# Nanobody mutations against a Bacillus tetratricopeptide repeat protein

The target is a tetratricopeptide repeat protein from Bacillus, or possibly one domain of it.

Target sequence: GRPAKDRGGRKAETTAAAKWSEEGDYEKVKDALLEAGSKPDASSDTLKLLAYSEIRLGEYENAEKRFEAVVEKDPSDHTSLYYLAWLYAQKGELAKAEQSVERALAEKPDEEMYKALRDEIKKKTAR

Starting nanobody, numbered sequentially like the target: DVQLVESGGGSVQAGGSLRLSCAASGRTSSIYEMAWFRQAPGKEREFVVAIDGLLGLTSYADSVKGRFTISVDNAKDTVYLQMNSLKPEDTAVYYCAAALFPGAGVEDYGYWGLGTQVTVSS

The two are predicted to dock like this:
Amino acid sequence: GRPAKDRGGRKAETTAAAKWSEEGDYEKVKDALLEAGSKPDASSDTLKLLAYSEIRLGEYENAEKRFEAVVEKDPSDHTSLYYLAWLYAQKGELAKAEQSVERALAEKPDEEMYKALRDEIKKKTAR
Amino acid sequence: DVQLVESGGGSVQAGGSLRLSCAASGRTSSIYEMAWFRQAPGKEREFVVAIDGLLGLTSYADSVKGRFTISVDNAKDTVYLQMNSLKPEDTAVYYCAAALFPGAGVEDYGYWGLGTQVTVSS
């Protein structure tokens, strides 16, 4: 029979990253996913896991690039839009932040965390 | 697997204060959101407050804004709910809940404690 290497290879990377995330070792999560997440065909799941580890490590510019790649592939990915809005706001790019959080809310209008982020961005914009 | 245990409930007169605790154990580093919900007899479970574990952002229901404060002690994997200026309408069983993915709605929390009773007398 055909070997399951193709399936196992991607699953093995994701499984190892999940284990290190459970142990709280986000540097190892990043290291495990960096090569796969840097390829043009990286999956949205890989990019998101990598971005989460980068946020925990304070590597916000890198996390931003990951979430932008997710949204390019799937413009309705509301989770990525939410994190992008926060990242843009941290940089002071408030127009981009507002656009991103409004897109997240268009997908999930009742999501409490998205409303809270929109309110925070509006406060910063009014200053 | 995540387990959540609430404590700190009790009876108090209107205007009083209580502090609830939610101790998390198991795969706690996989938790993306923590929330408190409450349910009064004969009513649907109601959102109270949530915190994004990655960003630290909080969201409060309008009915509790200015009176309740959520906080986190990451060293103890414990979330607290400080409840001030309590009203009889706050009487409910309070539940701690957790989600292992970001952007969870109220229906998407997969882990729940058994709840702690809060009773506020007029």

All structures and binding outcomes here are computed predictions rather than measurements.

## Trial 1: P102Q/G103W

In the binder's CDR3, P102 packs against target Y52, T79 and Y83, and the G103 backbone hydrogen-bonds to target K108. When P102Q/G103W is modeled, the complex is destabilized relative to the starting design, which remains the incumbent.

The binder shifts, Q102 meets target D45, and W103 finds no steady partner. Losing proline's aromatic packing or glycine's backbone freedom could be responsible.

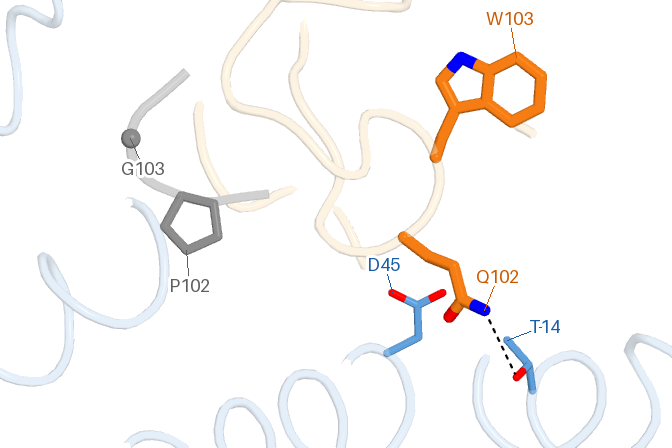
P102Q/G103W near target T14 and D45, with the old binder overlaid on the new pose, old side chains in gray, new ones in orange and target residues in blue. Only one of the repeated predictions is pictured each time, with dashes for its possible hydrogen bonds; the text goes by what most predictions agree on, which may be fewer bonds.

## Trial 2: L54A/L55F/S59D

In CDR2, L54 touches target Y52, I55, R56 and Y83, L55 touches target Y82, Y83 and W86, and S59 hydrogen-bonds to target E112. Predicted affinity falls sharply against the incumbent.

No reliable pose emerges, so contacts cannot explain the loss. An aspartate beside E112 may be repelled.

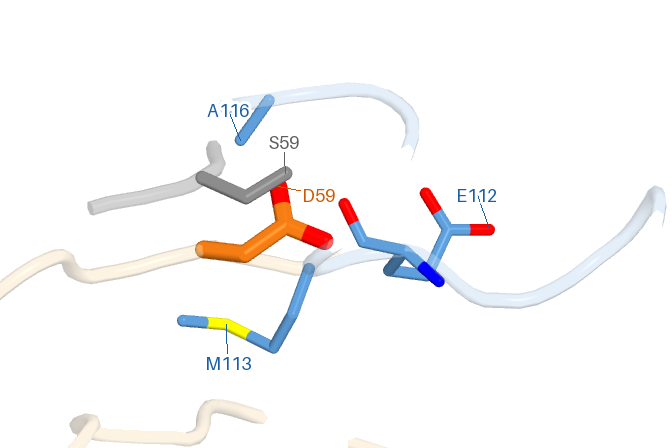
S59D with target E112, M113 and A116.

## Trial 3: S29F/L57I/S59T/G103L

S29 in CDR1 hydrogen-bonds to the target backbone at S21 and E22, and L57 in CDR2 lies against target M113, A116 and L117. S59 and G103 bond to target E112 and K108, respectively. Following these mutations, the complex shows impaired predicted binding.

The binder docks differently, with F29 against target V29 and L49. I57 loses A116, T59 touches E112 without bonding, and L103 has no stable contact. The new hydrophobic packing apparently fails to repay the lost hydrogen bonds.

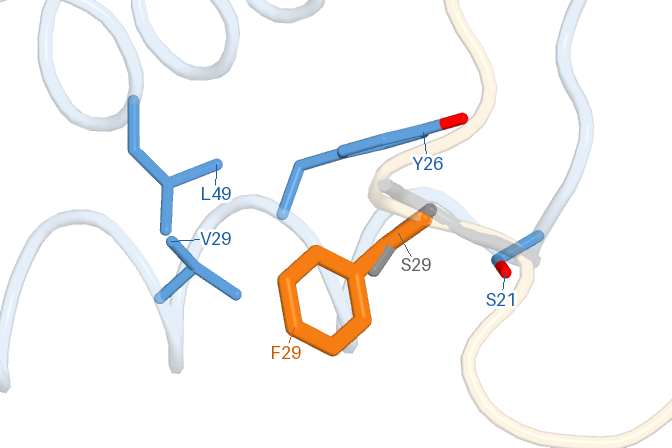
S29F near target S21, Y26, V29 and L49, with the old binder overlaid.

## Trial 4: Y32I/D52S/L57V/G103D

Binder Y32 rests on target Y52, binder D52 hydrogen-bonds to target Y82, L57 covers the target's M113 patch, and G103 bonds to target K108. Our model suggests that these mutations greatly hinder recognition of the target.

I32 and V57 keep their partners, but S52 only grazes Y82 and D103 makes no lasting contact. Serine may be too short to replace aspartate's bond to the tyrosine hydroxyl.

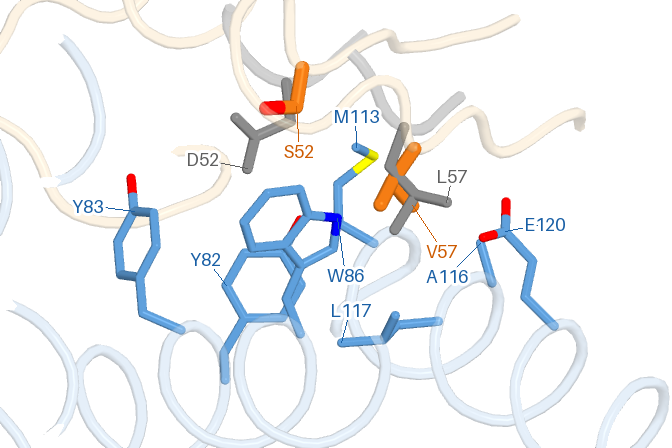
L57V and D52S near target Y82, Y83, W86, M113, A116 and L117.

## Trial 5: A99R/A104S/G105N

In CDR3, A99 has no steady contact, A104 brushes target K108 and E111, and the G105 backbone bonds to E111. When A99R/A104S/G105N is modeled, the complex is stabilized, and this design becomes the incumbent.

R99 forms a salt bridge with E111, while S104 and N105 contribute little contact. The pose shifts, bringing binder F101 onto target Y52 in place of Y32 and P102. Arginine plausibly helps because E111 also sits near the binder's acidic E33, though its effect is not isolated.

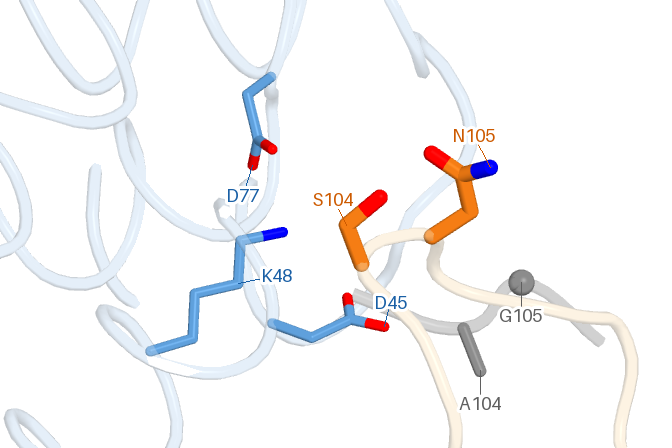
A104S/G105N near target D45, K48 and D77, with the old binder overlaid.

## Trial 6: S29F/L54M/L57W

S29 now hydrogen-bonds to target E22. L54 contacts target Y52, I55, R56 and Y83, and L57 contacts target M113, A116 and L117. With the new incumbent as reference, predicted affinity decreases greatly.

F29 reaches target Y26 and V29, M54 loses R56, and W57 trades L117 for target E120. Binder S59 also loses its bond to the target's E112 backbone. Tryptophan may fit this helix face less well than leucine.

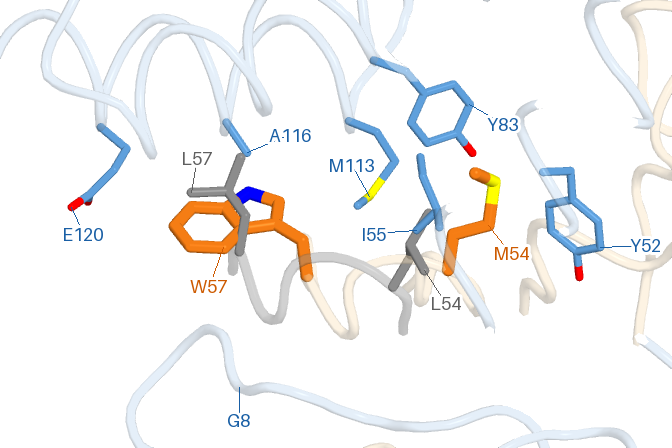
L57W and L54M near target Y52, I55, Y83, M113, A116 and E120.

## Trial 7: S30D/T58K

S30 in CDR1 has no steady partner, and T58 in CDR2 skims target M113 and A116. Following S30D/T58K, predicted binding is essentially unchanged, and the incumbent stays.

D30 only brushes target A17, and K58 remains peripheral. Both probably face enough solvent to tolerate a charge.

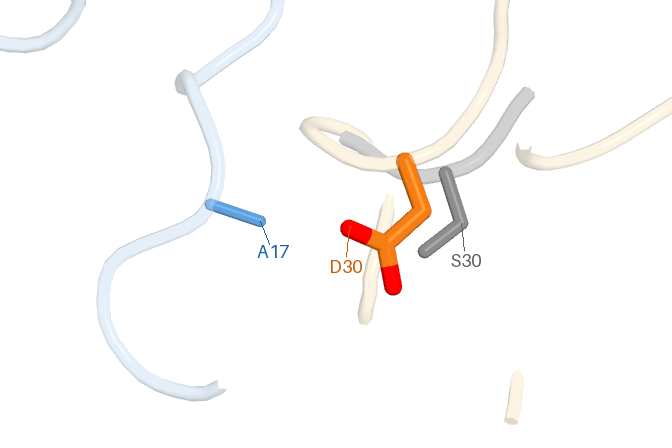
S30D beside target A17.

## Trial 8: S29T/L55F/L57F/G103D

S29 bonds to target E22, L55 sits on target Y82, Y83 and W86, and L57 covers target M113, A116 and L117. G103 currently has no stable contact. Our model suggests that these mutations hinder recognition.

T29 moves to target D25 and Y26. F55 loses Y82, F57 touches only L117 and target E120, and D103 approaches the like-charged target D45. Poorer packing and repulsion may both contribute.

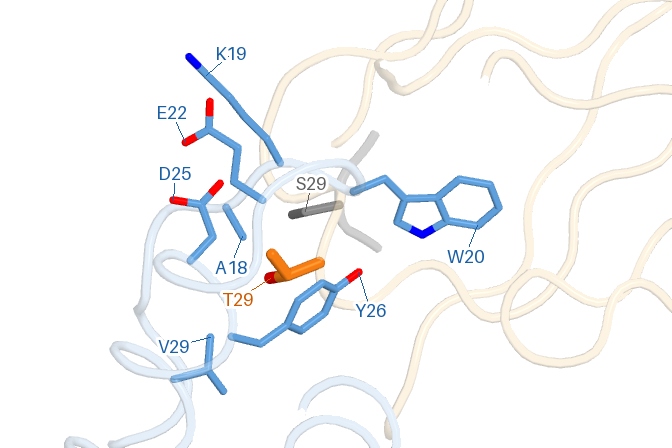
S29T near target W20, E22, D25 and Y26.

## Trial 9: S29A/D52A/L55N/G103D

Binder D52 hydrogen-bonds to target Y82 and Y83, which L55 also touches along with target W86. S29 bonds to target E22, and G103 is unengaged. When these mutations are modeled, the complex is strongly destabilized.

A29 settles by target S21, D25 and Y26, and D103 gains a salt bridge with target K48. However, A52 cannot bond to the tyrosines, and polar N55 retains only W86. Loosening CDR2's hold on the aromatic cluster likely outweighs the gains.

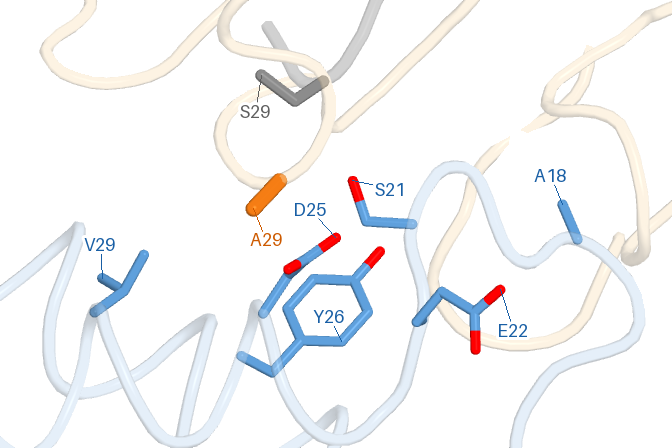
S29A near target S21, E22, D25 and Y26.

## Trial 10: S30D/G53L/T58K/E107R

In CDR2, G53 grazes target R56, and T58 grazes target M113 and A116. S30 and CDR3's E107 lack steady partners. Predicted affinity increases relative to the incumbent, and all four mutations are carried forward.

L53 packs against target W20, while the others make little or no contact. Since S30D/T58K was neutral alone, the gain probably comes from G53L, E107R or both. Leucine supplies a hydrophobic surface for the tryptophan, and arginine may suit the acidic region around target E111.

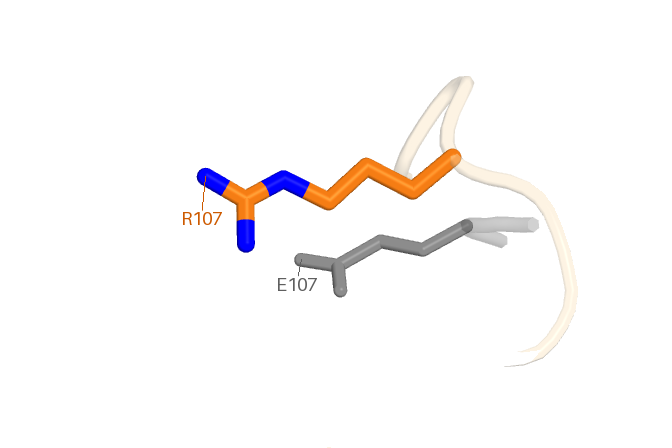
E107R with the old binder overlaid and no target residue close enough to draw.

## Trial 11: L54A/F101Y

L54 touches target Y52, I55 and Y83, and F101 also leans on Y52. Following L54A/F101Y, the complex shows improved predicted binding, making this the incumbent.

A54 contacts target Y52 and R56, while Y101 has no steady partner. Binder Y32 returns to Y52, and the backbones of S29 and G103 bond to target Y26 and K48, respectively. The pair may let the loops reseat. L54A was also part of trial 2's large loss, so its effect may depend on accompanying changes.

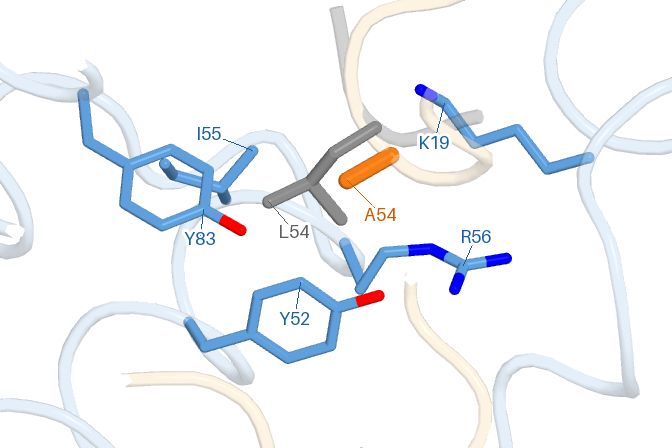
L54A near target K19, Y52, I55, R56 and Y83.

## Trial 12: P102Y/N105P

P102 packs against target L49 and Y52. N105 now hydrogen-bonds to target D77, H78 and T79. Our model suggests that P102Y/N105P hinders recognition.

Y102 keeps only L49, P105 disengages, and the backbone bonds of binder G103 and S104 disappear. Proline lacks both asparagine's side-chain amide and a backbone NH, which likely helps undo this network.

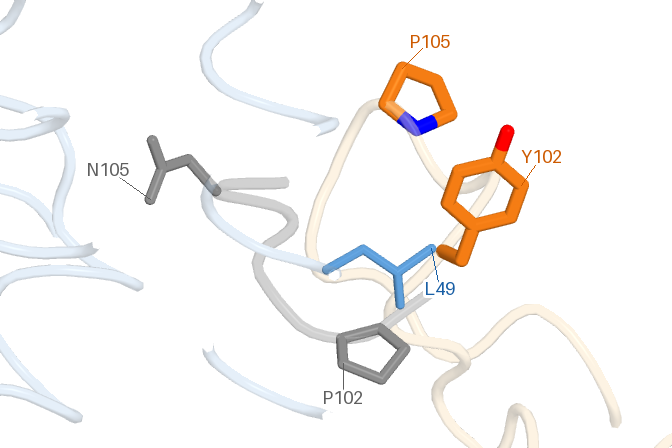
N105P and P102Y near target L49, with the old binder overlaid.

## Trial 13: S29N/S59K

The S29 backbone bonds to target Y26, and S59 bonds to the target's E112 backbone. When S29N/S59K is modeled, the complex is destabilized.

N29 preserves its bond. K59 lies against target E112 and A116 without a hydrogen bond or salt bridge, and binder L57 loses its contact with target Y82. A short hydroxyl seems to suit this spot better than an opposite charge.

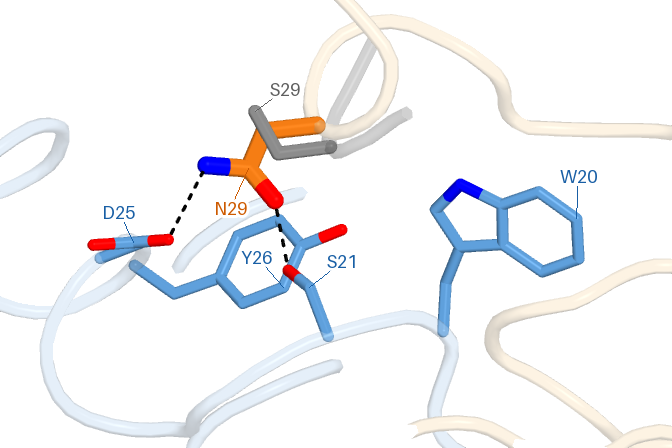
S29N near target W20, S21, D25 and Y26.

## Trial 14: L53V/A54T/L55I/S104T

L53 touches target W20, A54 touches target Y52 and R56, and L55 touches target Y82, Y83 and W86. The S104 backbone bonds to target T79. Predicted affinity decreases against the incumbent.

V53 keeps W20, but T54 exchanges Y52 for target I55, I55 of the binder loses Y82, and T104 only brushes T79. All the new side chains are beta-branched and may constrain the loops.

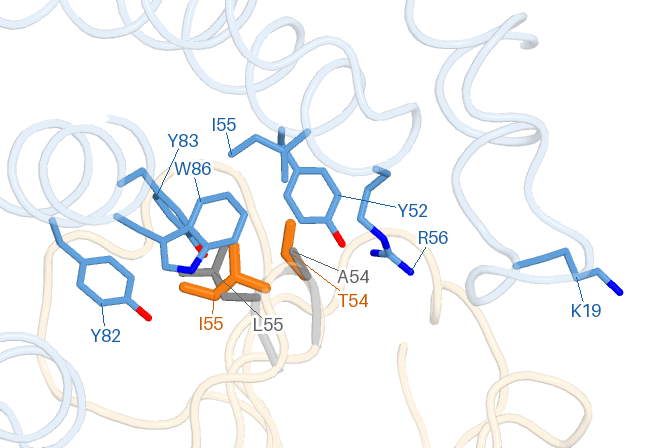
L55I and A54T near target Y52, I55, R56, Y82, Y83 and W86.

## Trial 15: A50L/K58R/N105K

In CDR2, A50 and K58 lightly touch target M113, and K58 also skims target A116. N105 bonds to target D77, H78 and T79. Following these mutations, predicted binding is severely impaired.

L50 gains packing against target E112 and M113, and R58 stays peripheral. K105 loses asparagine's contacts, and binder S104 releases T79. As in trial 12, losing this polar network is a likely cause.

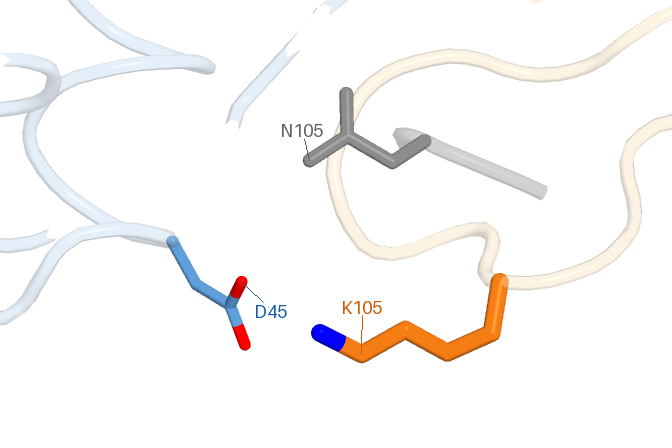
N105K near target D45.

## Trial 16: I31L/L53Y/L55I

I31 in CDR1 grazes target W20 and Y52, L53 packs against W20, and L55 contacts target Y82, Y83 and W86. Our model suggests that I31L/L53Y/L55I hinders recognition.

L31 remains marginal and binder I55 keeps leucine's partners, but Y53 leaves W20. Binder R107, which has come to rest on target E111, loses that packing. The lost W20 contact may be the main cost.

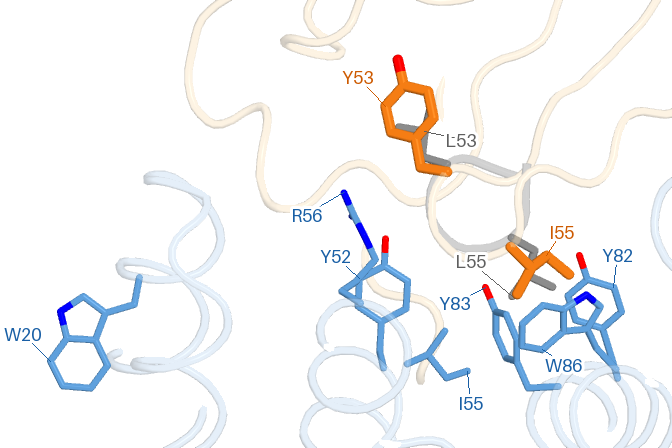
L55I and L53Y near target W20, Y52, R56, Y82, Y83 and W86.

## Final design

The best design is the incumbent from trial 11, carrying S30D/G53L/L54A/T58K/A99R/F101Y/A104S/G105N/E107R. It is predicted to bind far better than the start, with a confidently modeled interface.

Final sequence: DVQLVESGGGSVQAGGSLRLSCAASGRTSDIYEMAWFRQAPGKEREFVVAIDLALGLKSYADSVKGRFTISVDNAKDTVYLQMNSLKPEDTAVYYCAARLYPGSNVRDYGYWGLGTQVTVSS

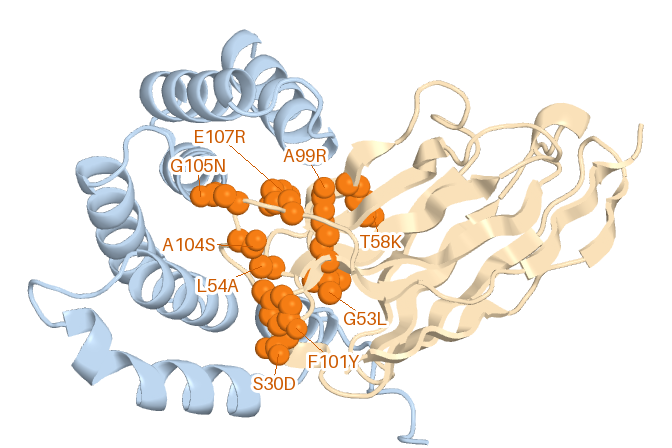
The final complex, with the target in pale blue, the binder in pale orange and the mutated side chains as orange spheres.

## What the target wants

Because mutations were tested in groups, preferences at single positions are inferences. In CDR2, the predictions favor leucine at 55 on target Y82, Y83 and W86, and leucine at 57 on target M113, A116 and L117. They also favor aspartate at 52 bonding to target Y82, and serine at 59 bonding to the target's E112 backbone. Leucine at 53 joins binder A24, T28, M34 and D77 around target W20, and alanine can suffice at 54.

In CDR3, the predictions favor arginines at 99 and 107, both of which form salt bridges with target E111 in the final model. Proline at 102 suits target L49 and Y52, glycine at 103 offers its backbone to target K48, and S104 and N105 hydrogen-bond along the target's D77–T79 stretch.

Binder positions 30 and 58 tolerate charge. The predictions disfavor aromatic or beta-branched replacements for the CDR2 leucines, and every design that replaces binder S29, D52, S59, P102, G103 or N105 fares worse. Gaining a contact elsewhere is seldom predicted to repay disturbing these residues.